Side-chain replacements in an antibody Fv against PyrR 1

The target was bifunctional protein PyrR 1: MAREVVDAMTMRRALTRITYEIIEQNKGVGNLVFIGIKTRGIFLAQRLAQRLKQLEGVDVPVGSLDITLYRDDHHAVDVAGQAKLNGADIPVDINGKHVILVDDVLFTGRTVRAALDALMDHGRPAKISLAVLVDRGHRELPIRPDFIGKNIPTALDEQVSVALEEHDGHDGISIEKLEE

The starting Fv, with VH and VL each numbered sequentially, was: VH: EVQLQQSGPELVQPGASVKISCKTSGYTFTIYSMHWVKQSHGKSLEWIGGIQPWFGYASYKQSFKDKATLTVDKSSSTAYMELNSLTSEDSAVYYCATGPRMYWGQGTLVTVSA VL: DILLTQSPAILSVSPGERVSFSCRASQSVFSALHWFQQRINGSPRLLIEYASKPLSGIPSRFSGSGSGTDFTLTINSVESEDIADYYCQQSFSFLKTFGSGTKLEIK

A model of the two together, with the target as the first chain:
């Protein structure tokens, strides 16, 4: 049985805080592009853009990357192409822009690495930053988020689930221990 | 399944305007940009522009900036392209395309008669 | 604008032959080059994305290769249903562009 560890209000406050952090660190919003990693990262990116519009009156473009992470214990772990880009929707020129990658959960970092590789097929941003709702630990690459909603350390036999109204019918973050 | 259903053929006079619709289903409309493509008779495909449905932010190829206007209606999951000041050079099939695997509509034939 | 030059304009081959379609970009598009098939009276259909990645459901006889400025679509053994126009398209720039197309004919 999954246990909720972050309710909808706490999630909303975390996203609002991340929005303010982005504005402060970026010294404005005119050069920002959000790129959400499918599926829930896309909805989170849209929410961040909506809050930025509410706070600053600027429409920040939102794109997406669809990344499949292959799990083959003998092949995918050690092969450079272990994540597959299934599609990209980059609606503006990202050359010279500050691109913020948005994802729901940061685990090993392999999905983020694949997203970084994919961006190089679409331009040369001046800066790429990472925003995640949850950092669950267990990094296997030298990748850290620039903006974090919640730091939720977990065991390897636990699964973190982010629920979003747009996709799951409610907002929340839950943890489930995998039996066996 | 993803479906893009475009409005039917248009026969119009020079100088008029036309608005083509592209109704979508089978995916979350706000996630992917909608692209519009022109194909003149016997010619290649030409990208007109794209629109991000969440905010309605549109980008255009320079040659179409004064010709085409892209809009969306999020409540009906429908995208629109309006072409103004039509001439015979605007006679073509127009496609919408979007989604995770770049699904295409069936095309809308626009004929501008002299 | 990134110009995509396809050659030849027409390929005429017998069933079972191997054919190759060429697409050259006016500047590097890295791997952001895609191949579409358009049969007569049909909408374009994406075959190969990102130079070499076939979509699910595409026959295995189709393959893509290349990066940077030079790209190739190959049909290993042409079948009669492959009669179509083939287009390359780049997505490296947000200003998407298409090649002029190559028509495949079966003798």
């Amino acid at each position: 049985m999954a246990r909720e560890v972050v309710d909808a209000m706490t999630m909303r406050r975390a996203l609002t805080r991340i929005t303010y952090e982005i504005i402060e660190q970026n010294k404005g919003v005119g050069n920002l592009v959000f790129i959400g990693i499918k599926t829930r990262g896309i909805f989170l990116a849209q929410r961040l853009a909506q809050r930025l519009k509410q706070l600053e009156g600027v429409d920040v473009p939102v794109g997406s990357l669809d990344i499949t992470l292959y799990r083959d214990d003998h092949h995918a772990v050690d092969v450079a192409g272990q994540a597959k880009l299934n599609g990209a929707d980059i609606p503006v020129d990202i050359n010279g822009k500050h691109v913020i990658l948005v994802d729901d959960v940061l685990f090993t970092g392999r999905t983020v690495r694949a997203a970084l590789d994919a961006l190089m097929d679409h331009g040369r941003p001046a800066k790429i930053s990472l925003a995640v709702l949850v950092d669950r630990g267990h990094r296997e690459l030298p990748i850290r988020p620039d903006f974090i909603g919640k730091n939720i350390p977990t065991a390897l036999d636990e699964q973190v689930s982010v629920a979003l109204e747009e996709h799951d019918g409610h907002d929340g973050i839950s943890i489930e221990k995998l039996e066996e | 399944e993803v479906q893009l259903q475009q409005s039917g053929p248009e026969l119009v006079q020079p100088g008029a305007s036309v608005k083509i619709s592209c109704k979508t289903s089978g995916y979350t409309f706000t996630i992917y940009s909608m692209h519009w493509v022109k194909q003149s008779h016997g010619k290649s495909l030409e990208w007109i522009g794209g629109i991000q449905p969440w905010f309605g932010y549109a980008s255009y190829k320079q040659s179409f900036k004064d010709k085409a206007t892209l809009t969306v209606d999020k409540s009906s999951s429908t995208a629109y392209m309006e072409l103004n000041s039509l001439t015979s050079e605007d006679s073509a099939v127009y496609y919408c395309a979007t989604g995770p695997r770049m699904y295409w509509g069936q095309g809308t034939l626009v004929t501008v008669s002299a | 604008d990134i110009l995509l030059t396809q050659s030849p304009a027409i390929l005429s081959v017998s069933p079972g032959e191997r054919v190759s379609f060429s697409c050259r970009a006016s500047q590097s598009v890295f791997s952001a080059l895609h191949w579409f098939q358009q049969r007569i009276n049909g909408s374009p259909r994406l075959l190969i994305e990102y130079a070499s990645k076939p979509l699910s459901g595409i026959p295995s006889r189709f393959s893509g290769s290349g990066s940077g400025t030079d790209f190739t679509l190959t049909i290993n053994s042409v079948e009669s249903e492959d009669i179509a126009d083939y287009y390359c398209q780049q997505s490296f720039s947000f200003l998407k562009t298409f090649g002029s197309g190559t028509k495949l004919e079966i003798k």

All structures and effects described here came from computational modelling and scoring of the interface, not from experiment.

The first trial made the replacement VH Ser33Thr's bulkier counterpart, VH Ser33His, and predicted affinity was far lower than that of the starting design. The serine, in CDR-H1, had formed hydrogen bonds with target Asp89 through both backbone and side chain. With histidine, the complex could not be modelled with confidence. An imidazole ring is probably too large to stand in for a small hydroxyl group so close to the target strand. The starting design remained the incumbent, the best design so far.

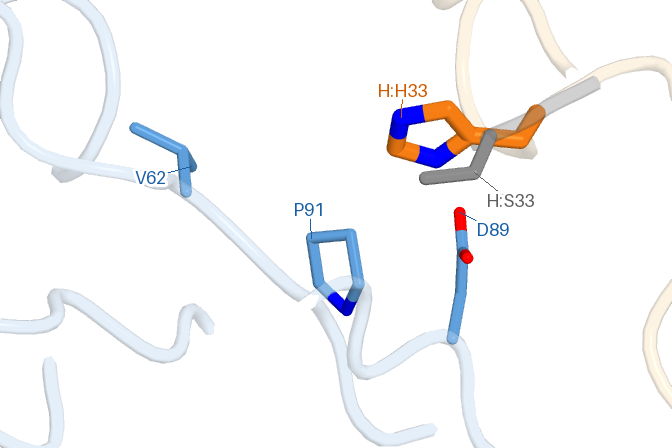
VH Ser33His near target Val62, Asp89 and Pro91, with the old side chain in gray, the new one in orange and target residues in blue. The close-ups each come from a single predicted structure, whose polar contacts are dashed; only those that persist from model to model count as bonds in the text.

The second trial combined VH Thr30Tyr and VH Tyr32Asn in CDR-H1, and it scored far below the incumbent. VH Thr30 had made a backbone hydrogen bond to target Gln46, while VH Tyr32 had only grazed target Lys38, Ser64, Asp66 and Asp89. No reliable binding mode emerged. Adding a ring at one position and removing one at the other may have disturbed the loop, but the loss could not be assigned to either replacement, and both were dropped.

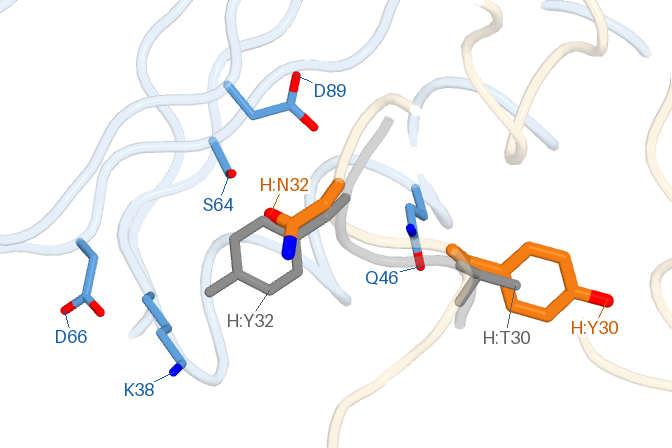
VH Thr30Tyr and VH Tyr32Asn, laid onto the earlier design's pose, with target Lys38, Gln46, Ser64, Asp66 and Asp89.

VH Tyr32Phe, in the third trial, was inferior by the score and was discarded. It removed only the hydroxyl from a residue in light contact with the target, yet the placement of the Fv became uncertain. The neighbouring target residues were all polar or charged, so they plausibly suited a ring with a hydrogen-bonding tip better than a purely hydrophobic one.

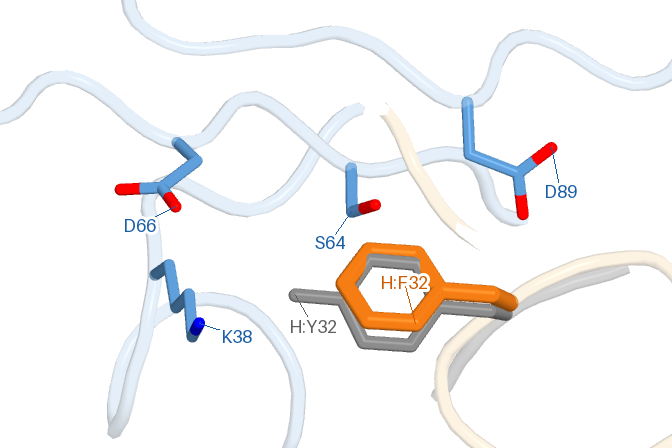
VH Tyr32Phe beside target Lys38, Ser64, Asp66 and Asp89.

The fourth trial tested VH Ser33Thr, which gave higher predicted affinity and became the incumbent. Threonine kept the backbone and side-chain hydrogen bonds to target Asp89. Elsewhere, VH Gln52 gained packing against target Pro91, and VL Tyr50 lost its packing against target Asp121. Together with the histidine result, this suggested a site that favors a small hydroxyl residue and has room for an extra methyl group, which may help hold the hydroxyl in position.

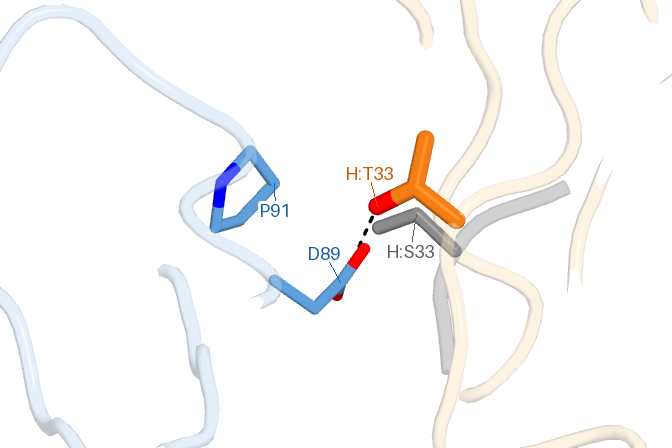
VH Ser33Thr with target Asp89 and Pro91.

In the fifth trial, VL Phe30Leu scored far below the new incumbent and was rejected. The phenylalanine, in CDR-L1, had rested against target Arg124, whereas the leucine variant had no dependable pose. An aromatic face can interact favorably with an arginine side chain. Leucine presumably lost that interaction without offering another, so hydrophobicity alone did not appear sufficient here.

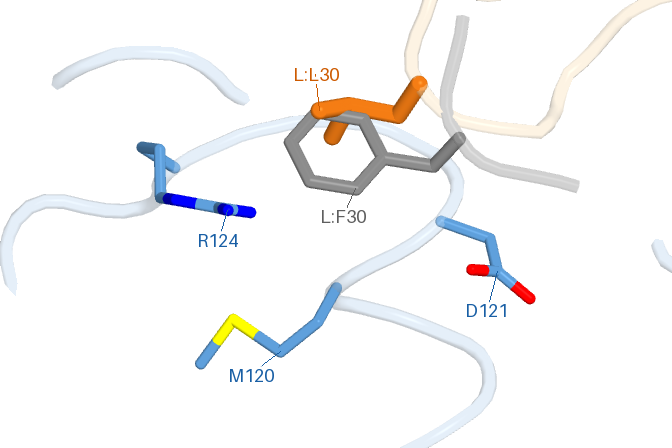
VL Phe30Leu near target Met120, Asp121 and Arg124.

Predicted affinity was far lower with VL Tyr50Leu, the replacement in the sixth trial. This CDR-L2 tyrosine had packed against target Leu85 and His122 and also hydrogen-bonded to the histidine, spanning a strand and a helix. The variant could not be placed confidently on the target. Leucine is shorter and has no polar side-chain group, so it likely could not fill both roles. The tyrosine stayed.

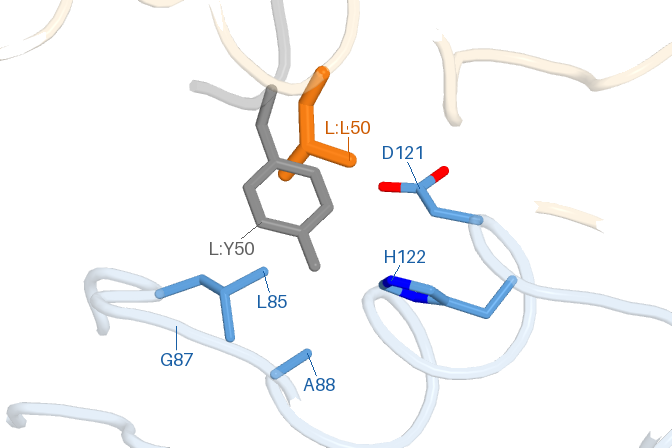
VL Tyr50Leu among target Leu85, Gly87, Ala88, Asp121 and His122.

The seventh trial paired VH Ile31Val with VL Phe92Asn and was far inferior by the score. VH Ile31 had lain against target Ile42, and VL Phe92, in CDR-L3, had covered target Asp121, His122 and Gly123. The resulting model was too uncertain to show new contacts. Both replacements removed nonpolar surface, a plausible cause of the loss, but their shares could not be separated. Neither was kept.

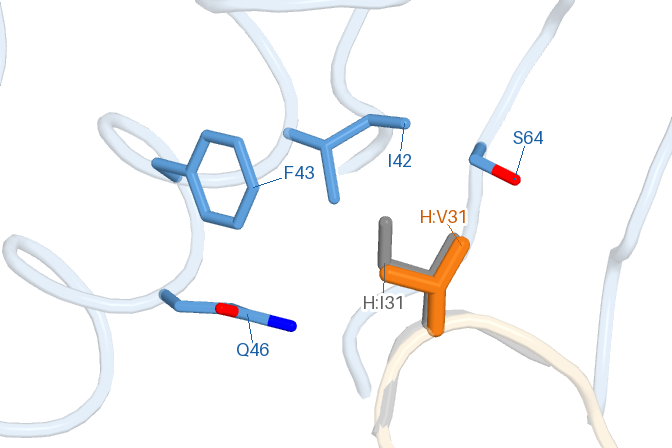
VH Ile31Val with target Ile42, Phe43, Gln46 and Ser64.

VH Phe55Leu followed in the eighth trial and scored far below the incumbent. The CDR-H2 phenylalanine had packed against Ala49, Gln50 and Lys53 on a target helix and against Asp59 in a target loop. Leucine yielded no trustworthy complex, perhaps because its smaller, branched side chain could not cover a patch suited to a flat ring. The incumbent was unchanged.

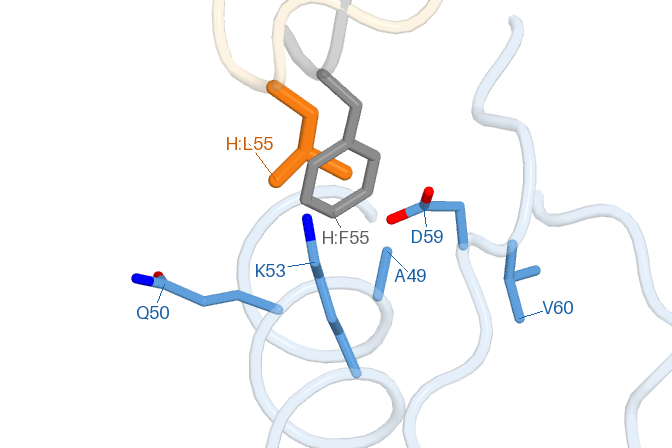
VH Phe55Leu beside target Ala49, Gln50, Lys53, Asp59 and Val60.

The ninth trial introduced VL Phe30Arg, and predicted affinity was higher. Where phenylalanine had leaned on target Arg124, arginine formed a salt bridge with target Asp121, hydrogen-bonded to the backbone of target Met120 and packed against that methionine. VL Phe94 also gained packing on target Pro91. Unlike leucine, arginine seemed to repay the loss of the ring, since its long, positively charged side chain could reach an acidic group and a backbone carbonyl. This design became the incumbent.

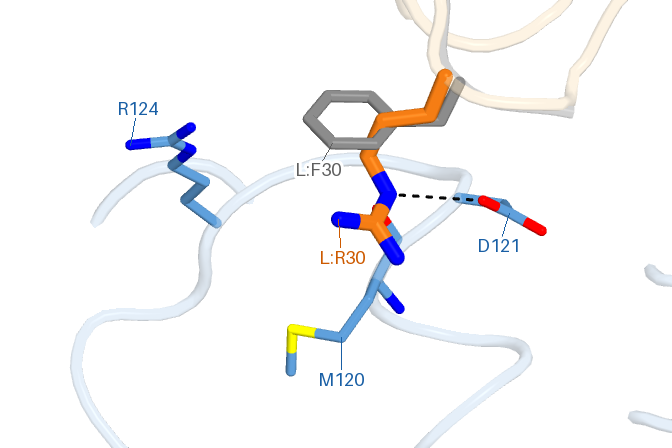
VL Phe30Arg with target Met120, Asp121 and Arg124.

VL Arg30Gly, in the tenth trial, was inferior by the score. The salt bridge, hydrogen bond and packing at target Met120 and Asp121 disappeared, and glycine made no consistent contact in their place. This supported the inference that the arginine side chain itself contributed, and it was retained.

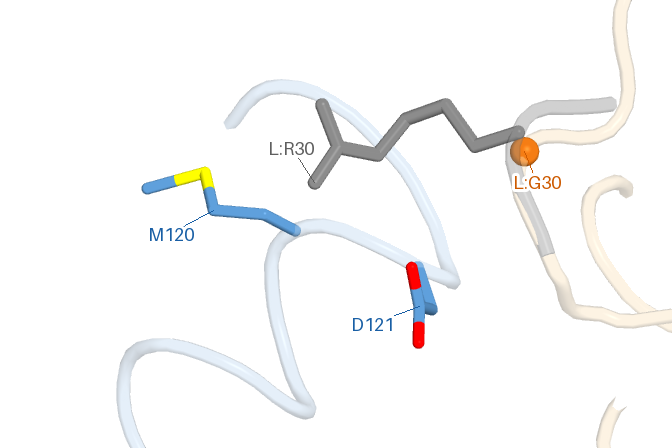
VL Arg30Gly near target Met120 and Asp121.

The eleventh trial made the replacement VL Ser31Asn and scored about level with the incumbent. Serine and asparagine alike only brushed target Asp121. The larger amide found no new partner from this CDR-L1 position, and the serine was kept.

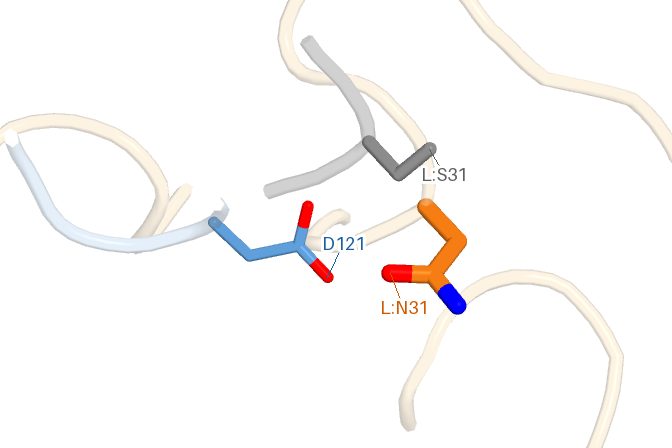
VL Ser31Asn next to target Asp121.

With VL Ser91Gly in the twelfth trial, predicted affinity was essentially unchanged. The backbone hydrogen bond from this CDR-L3 position to target His122 persisted, as it could without a side chain. The serine hydroxyl apparently added little, but removing it brought no gain, so the incumbent stood.

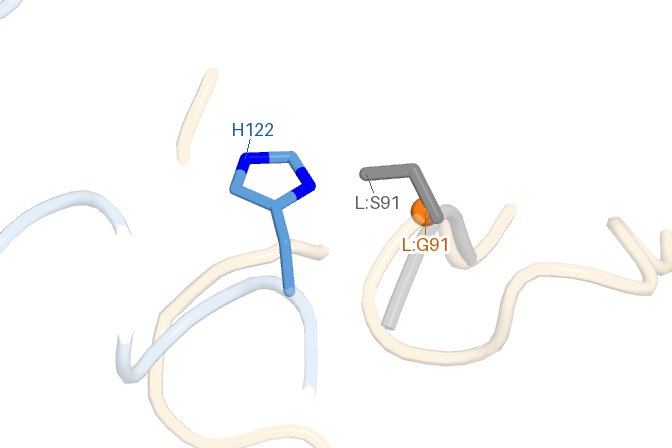
VL Ser91Gly with target His122.

VL Ser91Thr, in the thirteenth trial, was likewise comparable by the score and was not adopted. Here the backbone hydrogen bond to target His122 gave way to faint contacts with target Asp121 and His122. The contacts did not explain why that loss cost so little, although the bond may simply have been a minor contributor.

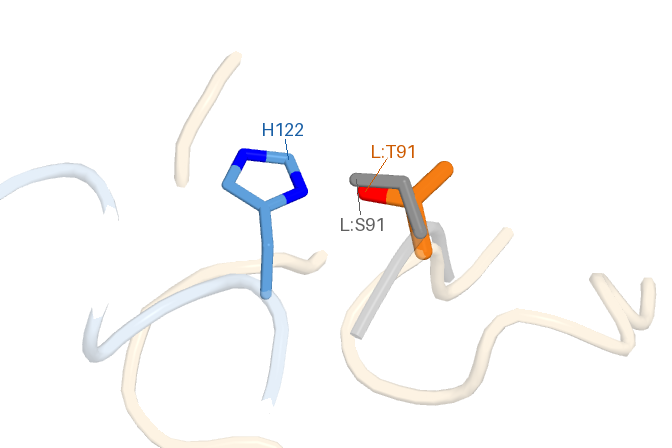
VL Ser91Thr with target His122.

The fourteenth trial combined VH Trp54Phe with VL Lys53Thr and scored above the incumbent. In CDR-H2, phenylalanine packed on target Gln46 as tryptophan had. In CDR-L2, lysine had scarcely reached target Leu85, whereas threonine packed against target Lys84. The smaller ring evidently sufficed, and removing a positive charge near a target lysine may have helped. Neither replacement was tested alone, so the gain belonged to the pair, and both were carried forward.

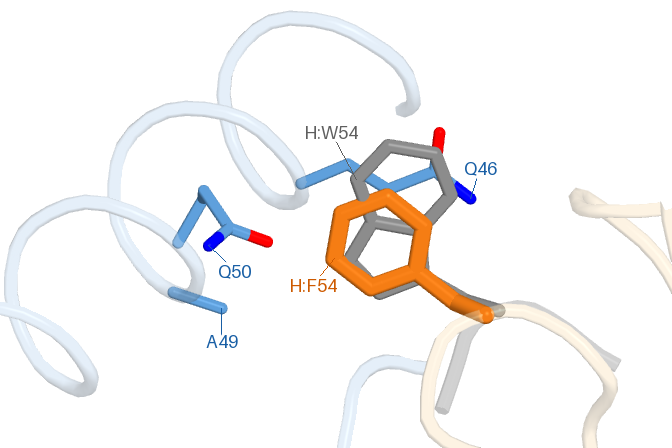
VH Trp54Phe beside target Gln46, Ala49 and Gln50.

That design was the best overall, with far higher predicted affinity than the start and a confidently modelled interface. It carried VH Ser33Thr, VH Trp54Phe, VL Phe30Arg and VL Lys53Thr.

Its sequence was: VH: EVQLQQSGPELVQPGASVKISCKTSGYTFTIYTMHWVKQSHGKSLEWIGGIQPFFGYASYKQSFKDKATLTVDKSSSTAYMELNSLTSEDSAVYYCATGPRMYWGQGTLVTVSA VL: DILLTQSPAILSVSPGERVSFSCRASQSVRSALHWFQQRINGSPRLLIEYASTPLSGIPSRFSGSGSGTDFTLTINSVESEDIADYYCQQSFSFLKTFGSGTKLEIK

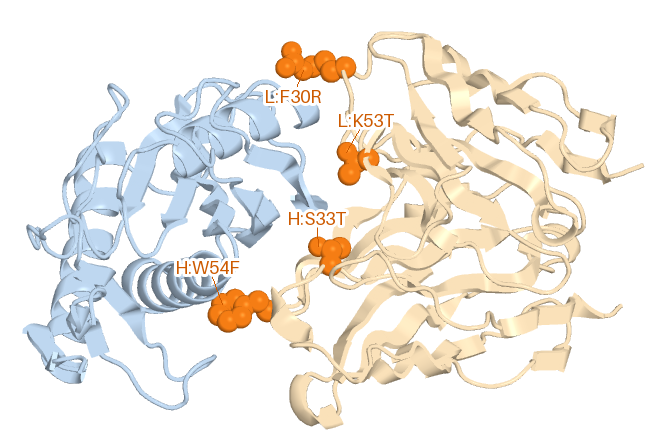
The whole final complex, with the target in pale blue, the binder in pale orange and side chains that differ from the start as orange spheres.

On the VH side, the predictions favored a small hydroxyl residue at position 33, with threonine the best tried, to hydrogen-bond with target Asp89. They favored an aromatic ring at VH 55 against target Ala49, Gln50, Lys53 and Asp59, and tyrosine at VH 32, which hydrogen-bonded to target Lys38 in the final model. On the VL side, they favored arginine at position 30 for target Met120 and Asp121, despite its closeness to the like-charged target Arg124, and tyrosine at position 50 for target Leu85 and His122. VH Phe54 and VL Thr53 were favored as a pair, while VL 31 and VL 91 tolerated the small residues tried without benefit.

The predictions disfavored histidine at VH 33, loss of the hydroxyl at VH 32, glycine at VL 30, and leucine in place of a contacting ring at VL 30, VL 50 or VH 55. They also argued against shrinking VH Ile31 and VL Phe92 together, or combining tyrosine at VH 30 with asparagine at VH 32. Overall, the modelled target preferred aromatic packing supported by well-placed polar partners for its exposed aspartates.